# An antibody Fv against a J domain-containing protein from Emiliania huxleyi

The target, a J domain-containing protein from Emiliania huxleyi: MSQSPDLYERLQLAPSASADEVRKSYRRLALKHHPDKGGKPETFKSISEAYAVLSDTERRRMYDATGEAELA

The starting Fv, numbered sequentially along each chain: VH: EVKLEESGGGLVQPGGSMKLSCAASGFTFSFQHQDWVRQSPEKGLEWVAEIGNFFFGGATNYAESVKGRFTISRDDSRSVVYLQMNNLKPEDTGIYYCTGPLIDYWGQGTTLTVSS VL: DIVLTQSPASLAVSLGQRATISCRASESSSDDGEVLVNWFQQKAGQPPKFLIYANNELASGVPARFSGSGSGTDFSLIIHPVEEDDTAVYFCQQDDVLPTTFGGGTKLEIK

Backbone model:
């Protein structure tokens, strides 16, 4: 049965991560995996989508409550 | 080769408005977060604003000192970042750099002078 | 906001010697107890240039005579051996916590 990786797992974070921890993890992963620096586009997309949800207070609250988010 | 080229600076009176532009090339613009950072002798380097990449729908964040007065925006089809600055104050005087934290590149800067 | 305090404000070092520039963060941002600091070089009339990220990682094309160290809230940029081309102002930056903040700069001159 196919399942999408949890957004926190994409950023290598616990669900209890603070907003600052979410930003810090994203910055490190995005720099490491950026396609313009030789990273894989699908990996960069995965971490960027997770951060776009988890860095927005309302979208994060919805994700924590439902387990679902609209991704770009 | 990465290029970021700022323009639009100049002399403006307090309370006035100015719009800066930053033309970008040499990288995948829609994947990059873009920032404005300013520099003055009195305050040194100060982060001003950021705008998120395509995946963020262009979400923005601002330094407290400019909230409500400045608006950052981007046009991905033209690879340009803008900074609309309203109700300008003397303390906004400085060199304004367009920069991208994920590409580690700074433009040459454009100078804004807010003075009577 | 995390305030970054650099010292000294200026430094004169003889050619071939060691320059050490300090940056102190007003608080740690991480549960793991570490602020990550970037270092920039700015020569007269030029924009800043990226030197070191994440305390000790050299940016592409930066010579090995530049190095960074530190942990917790105390960080250093070390230049050894100093060359004439190193005359510049050096800035630290934290980019872990919004708002992103910079140190006040340290001017390095070669005697």

Every structure and every effect of a sequence change described here is inferred from computer prediction, and none is measured.

## The CDR loops of VH and VL

Our first candidate is VL V97L, and its predicted hold on the target is about the same as the starting design's. The mutation lengthens a greasy side chain in CDR-L3. The model cannot place the antibody reliably with either residue, so we have no contacts to compare and keep the starting design.

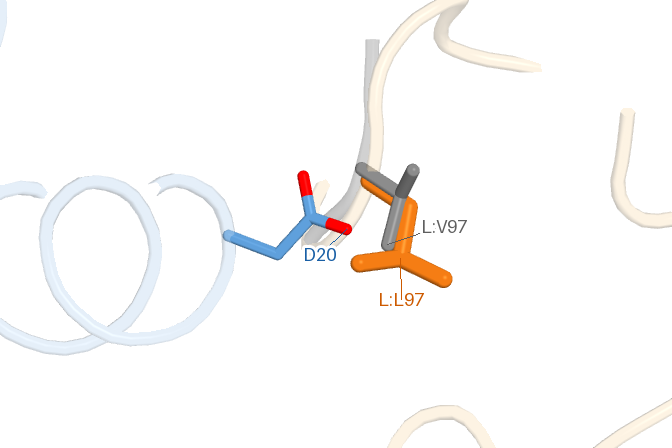
VL V97L near target Asp20, with the old side chain in gray, the new one in orange and target residues in blue. In every panel, a dashed line is a polar contact in that particular model; a bond that most other predictions lack is treated as absent in the text.

Next comes VH T28L + VL D31S + VL V97N, again predicted to bind about as well as the start. It removes a hydroxyl from CDR-H1 and a charge from CDR-L1, and makes a CDR-L3 position polar. The docking remains uncertain, and we carry none of it forward.

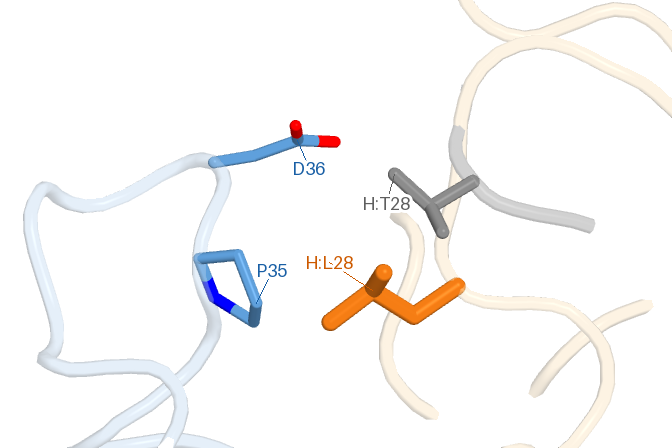
VH T28L near target Pro35 and Asp36.

If we build in VH T28L + VH F55L + VL L98Y, the target is expected to find a looser partner. CDR-H2 gives up an aromatic ring, CDR-L3 gains one, and CDR-H1 loses its threonine. Without a dependable pose on either side, contacts cannot explain the decline.

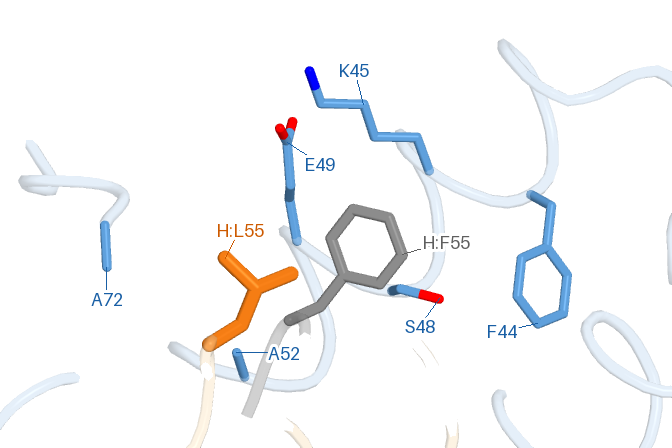
VH F55L near target Phe44, Lys45, Ser48, Glu49 and Ala52.

For VH E50K + VL L98I, predicted binding deteriorates. One mutation reverses a charge in CDR-H2, and the other just moves a side-chain branch. Lysine could be unwelcome against a target stretch rich in arginine and lysine, but with no settled pose that is only a guess.

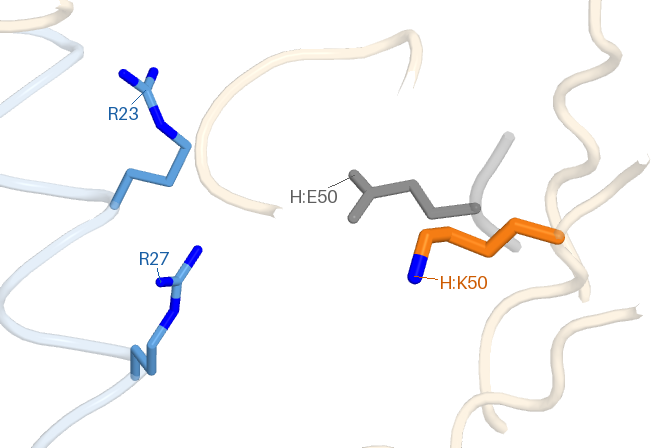
VH E50K near target Arg23 and Arg27.

With VH F56N, the expected affinity rises above the starting design's. We now have a credible pose, in which this CDR-H2 asparagine rests against Ala52 on a target helix. Perhaps a smaller, polar residue lets the loop settle where phenylalanine did not, though we have no earlier contacts to check that against. This becomes the best design so far.

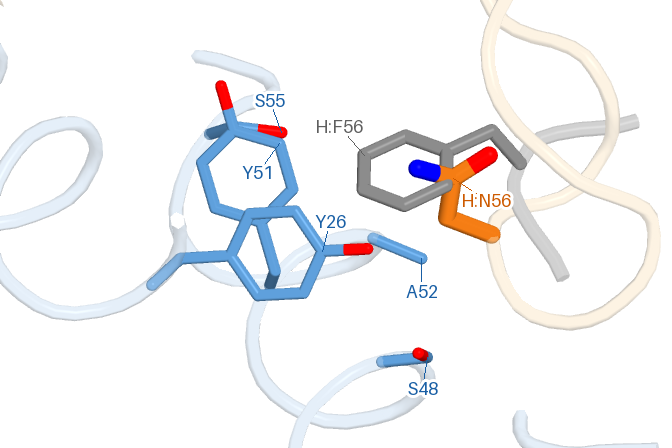
VH F56N with target Tyr26, Ser48, Tyr51, Ala52 and Ser55.

## CDR-H3, the light-chain loops and the target's basic helix

We check VH L102F + VL D32S, and in the model it looks like an upgrade. In CDR-H3, VH Leu102 lies against target Ala30, Leu31 and His34. Phenylalanine keeps those neighbours, reaches target Arg27 as well, and makes a backbone hydrogen bond to target Lys37. A broad ring plausibly covers this partly greasy patch more fully.

In CDR-L1, VL Asp32 has a salt bridge to target Lys24 but sits close to the like charge of target Glu21. Serine removes that conflict, touching Glu21 and making a backbone hydrogen bond to Lys24. VL Asp95 also gains a backbone hydrogen bond to target Arg27. We cannot divide the credit, and both mutations join the best design so far.

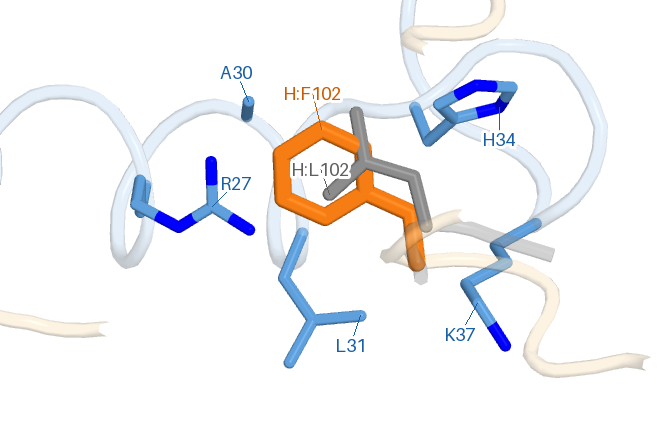
VH L102F with target Arg27, Ala30, Leu31, His34 and Lys37.

Judged against that design, VH D104Y has a far looser predicted hold. The aspartate has no steady target contact, whereas the tyrosine packs against target Leu31. But look at the rest of CDR-H3: VH Pro101 moves from target Arg27 to His34, and VH Phe102 trades target His34 for Tyr26. The new ring seems to shift a loop that was already well seated, and it also removes a negative charge facing a basic surface.

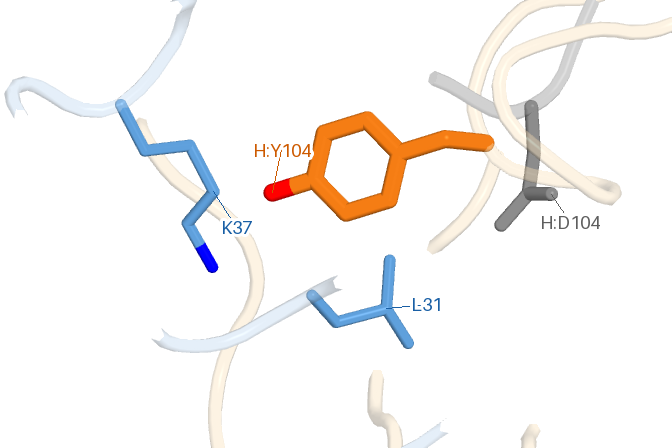
VH D104Y with target Leu31 and Lys37.

Now we evaluate VH I103V + VL S29Y, which comes out as a looser binder in the prediction. Shortening VH Ile103 costs its contact with target Asp36. The CDR-L1 tyrosine reaches target Asp20, where serine had no steady partner. VL Asp95 gains a salt bridge to target Arg23, while VL Ser32 loses its bond to target Lys24. The gains apparently fall short, though either mutation could be responsible.

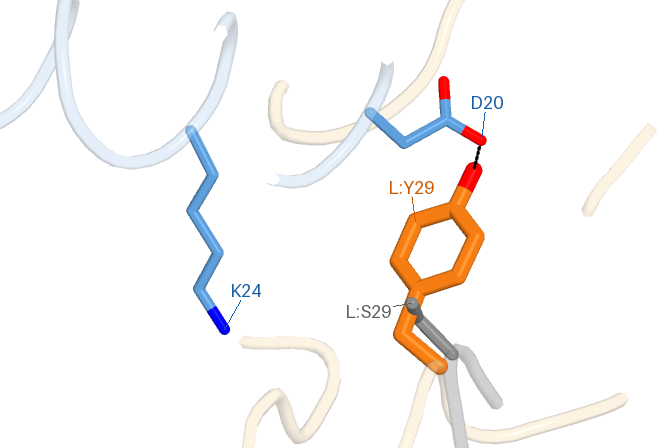
VL S29Y with target Asp20 and Lys24.

Give the antibody VL L36E + VL L98Y, and the target should, by the model, find it a weaker partner. At VL position 36, in CDR-L1, packing against target Arg28 becomes a salt bridge, which seems chemically sensible. But VL Leu98 lies against target Arg23, and the bulkier tyrosine only grazes Arg23 and Asp20. That poorer fit may outweigh the new charge pair, though the mutations are not tested apart.

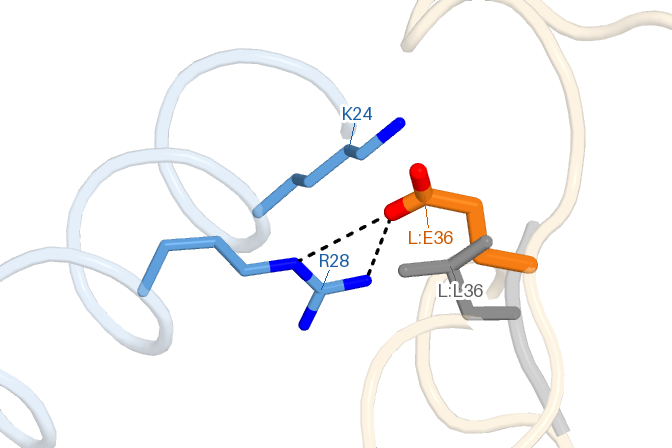
VL L36E with target Lys24 and Arg28.

For VH N53Y + VL D96I + VL L98Y, computed binding deteriorates sharply, and the pose is no longer reliable. VH Asn53 had a hydrogen bond to target Tyr26. VL Asp96 lay against target Lys24 and formed a salt bridge with Arg28, which isoleucine cannot do. Add the replacement of the leucine on target Arg23, and we have several plausible causes.

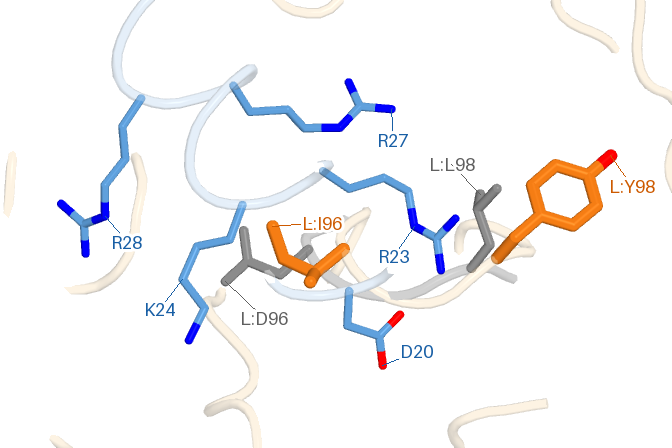
VL D96I + VL L98Y with target Asp20, Arg23, Lys24, Arg27 and Arg28.

With VH F31L + VH F102L + VL L98E, the expected affinity sinks far below that of the best design so far. In CDR-H1, leucine keeps the phenylalanine's contacts with target Pro35 and Phe44. At VH position 102, however, leucine holds on to target Ala30 alone, and elsewhere VH His33 lets go of target Tyr26. VL Glu98 forms a salt bridge with target Arg23 but lands near the negative Asp20. The shrunken CDR-H3 footprint and that repulsion are the likelier culprits.

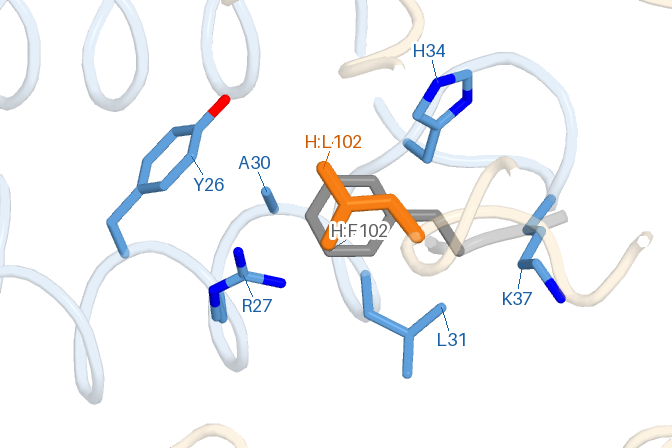
VH F102L with target Tyr26, Arg27, Ala30, Leu31, His34 and Lys37.

We check VH F55Y + VL D95R, and it looks like a large downgrade in predicted binding. Tyrosine packs against target Lys45 just as phenylalanine does. The bigger change is in CDR-L3, where VL Asp95 lay against target Arg27 and formed a salt bridge with it. Arginine puts positive beside positive, and VH Phe102 loses Arg27 too. Although VH Glu50 picks up a bridge to that same target arginine, the charge reversal probably dominates.

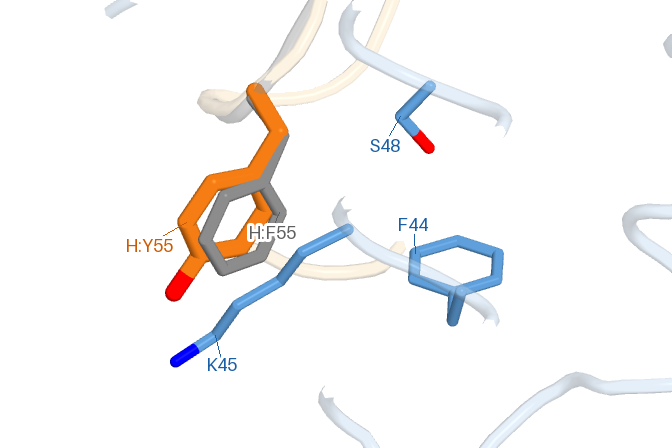
VH F55Y with target Phe44, Lys45 and Ser48.

## Charged contacts and the edges of the interface

Against the best design so far, VH E50P + VL D96S + VL V97I has a much looser modelled hold, with no trustworthy pose. It removes the salt bridges from VH Glu50 to target Arg23 and from VL Asp96 to target Arg28. Proline may also distort the backbone. Enlarging VL Val97, which touches target Asp20, seems milder, so I suspect the lost acids.

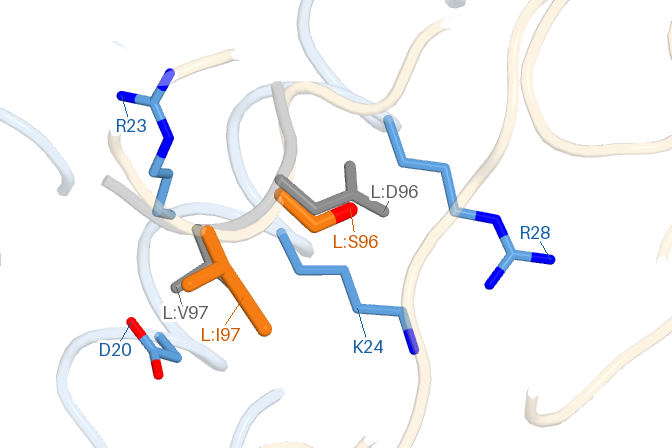
VL D96S + VL V97I with target Asp20, Arg23, Lys24 and Arg28.

The next candidate, VH F55K + VH P101D + VL L98D, is predicted to be a far looser binder and also loses its pose. Each mutation puts a charge where a nonpolar residue was packing: VH Phe55 on target Lys45, VH Pro101 on target Arg27, and VL Leu98 on target Arg23. Lysine and arginine have long hydrocarbon stems, so a nonpolar neighbour may suit them even where an acid seems the obvious choice.

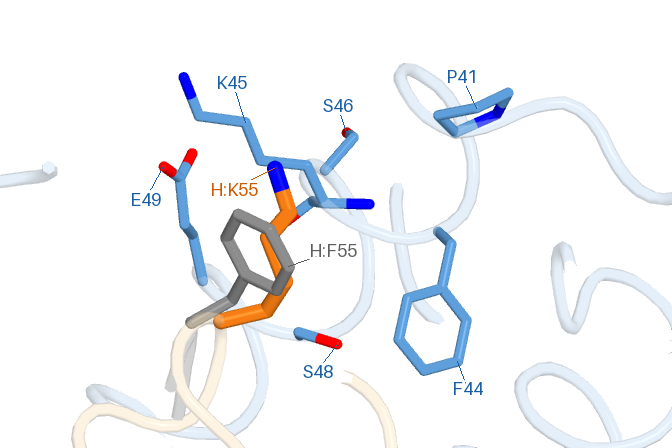
VH F55K, with the variant laid onto the earlier design's pose, near target Phe44, Lys45, Ser48 and Glu49.

If we introduce VL E34I, the target is expected to find an essentially unchanged partner. This CDR-L1 glutamate only brushes target Lys24, and isoleucine makes no steady contact. Nearby bonds reshuffle at no apparent cost, with VH Glu50 switching from target Arg23 to Arg27 and VL Asp95 losing its backbone bond to Arg27. This peripheral acid seems dispensable, but with nothing gained we leave it in place.

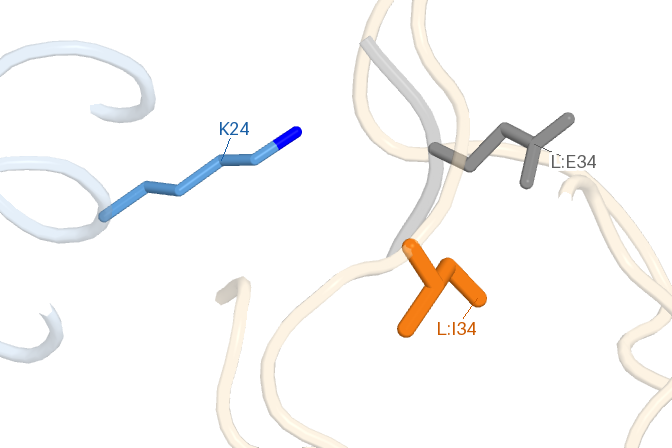
VL E34I with target Lys24.

For VH N56W + VL D95Q + VL L98D, predicted binding falls steeply, and the model can no longer dock the antibody with confidence. VH Asn56, by now resting on target Tyr51, gives way to a large ring at the position where removing one helped. VL Asp95 loses the charge that pairs with target Arg27, and an acid replaces the leucine on target Arg23. Any of these could contribute.

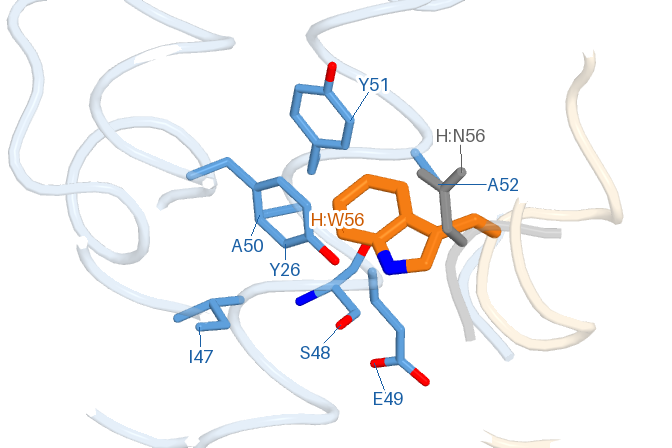
VH N56W, with the variant laid onto the earlier design's pose, near target Tyr26, Ser48, Tyr51 and Ala52.

With VH H33D + VH F55T + VL E34D, the expected affinity drops below that of the best design so far. VH Asp33 keeps the histidine's packing and hydrogen bond with target Tyr26. VH Thr55 leaves target Lys45 to touch and hydrogen-bond Ser48, and VL Asp34 makes a backbone bond to target Lys24. These contacts do not clearly explain the drop, though smaller side chains may cover less surface than the rings did.

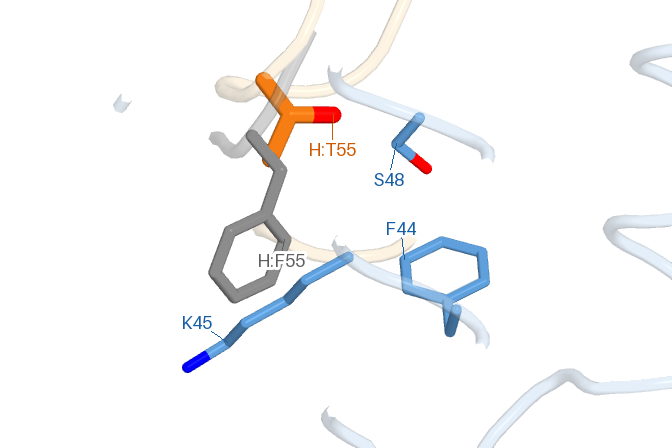
VH F55T with target Phe44, Lys45 and Ser48.

We check VH F31L + VL D31S + VL L36D, and the prediction shows an upgrade. VH Leu31 keeps the packing on target Pro35 and Phe44 and adds a backbone hydrogen bond to His34. VL Asp31 only skimmed target Ser18 and Glu21, whereas serine hydrogen-bonds to target Asp20, taking a negative charge away from an acidic corner.

VL Asp36 preserves the leucine's packing on target Arg28 and adds salt bridges to both Lys24 and Arg28. VL Ala54 also comes to rest on that arginine, while VL Ser32 gives up its bond to target Lys24. Better charge matching is an appealing explanation, but no mutation here is isolated, and we carry all three forward.

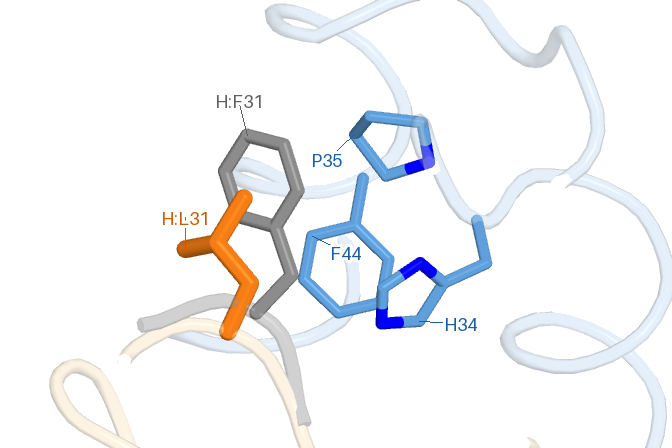
VH F31L with target His34, Pro35 and Phe44.

## The whole interface

That candidate is the best overall. It carries VH F31L + VH F56N + VH L102F + VL D31S + VL D32S + VL L36D, has a confidently modelled interface, and is predicted to bind far better than the start.

The final sequence: VH: EVKLEESGGGLVQPGGSMKLSCAASGFTFSLQHQDWVRQSPEKGLEWVAEIGNFFNGGATNYAESVKGRFTISRDDSRSVVYLQMNNLKPEDTGIYYCTGPFIDYWGQGTTLTVSS VL: DIVLTQSPASLAVSLGQRATISCRASESSSSSGEVDVNWFQQKAGQPPKFLIYANNELASGVPARFSGSGSGTDFSLIIHPVEEDDTAVYFCQQDDVLPTTFGGGTKLEIK

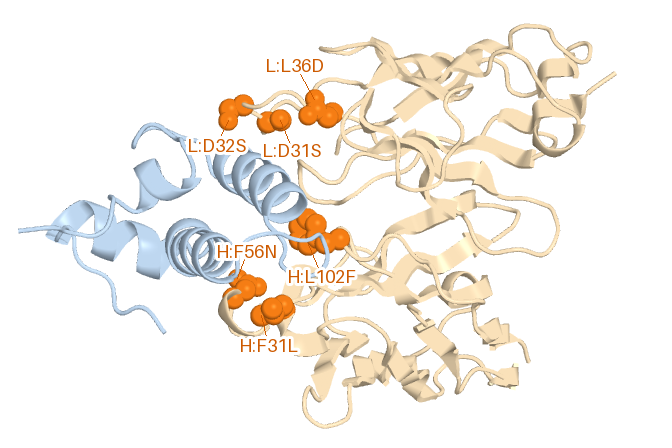
The whole final complex, with the target in pale blue, the binder in pale orange and side chains that differ from the start as orange spheres.

So what does this target want? The predictions favor acids along its basic helix: VH Glu50 for target Arg23, VL Asp95 for Arg27, VL Asp96 for Arg28, and VL Asp36 for Lys24 and Arg28. VH Asp104 ends up paired with target Lys37 in the following loop. Near the target's Ser18, Asp20 and Glu21, the preference seems to switch to small, neutral hydrogen bonders, the serines at VL positions 31 and 32.

The predictions also favor nonpolar packing between those charges. VH Phe102 covers target Arg27, Ala30, Leu31 and His34, with VH Pro101 on Arg27 and VL Leu98 on Arg23. VH Leu31 and VH Phe55 meet around target Phe44. Polar residues complete the fit, with VH His33 bonding to target Tyr26, and VH Thr28 and VH Gln32 to target Asp36. At VH position 56, asparagine is favored over phenylalanine, although it makes no steady contact in the final model.

The predictions argue against tyrosine at VH position 104. With less certainty, because these mutations come in groups, they discourage removing or reversing the acids that face the target's arginines, shrinking VH Phe102, and replacing VH Phe55 or VL Leu98. A new contact appears to help only when the packing and charge pairs around it survive.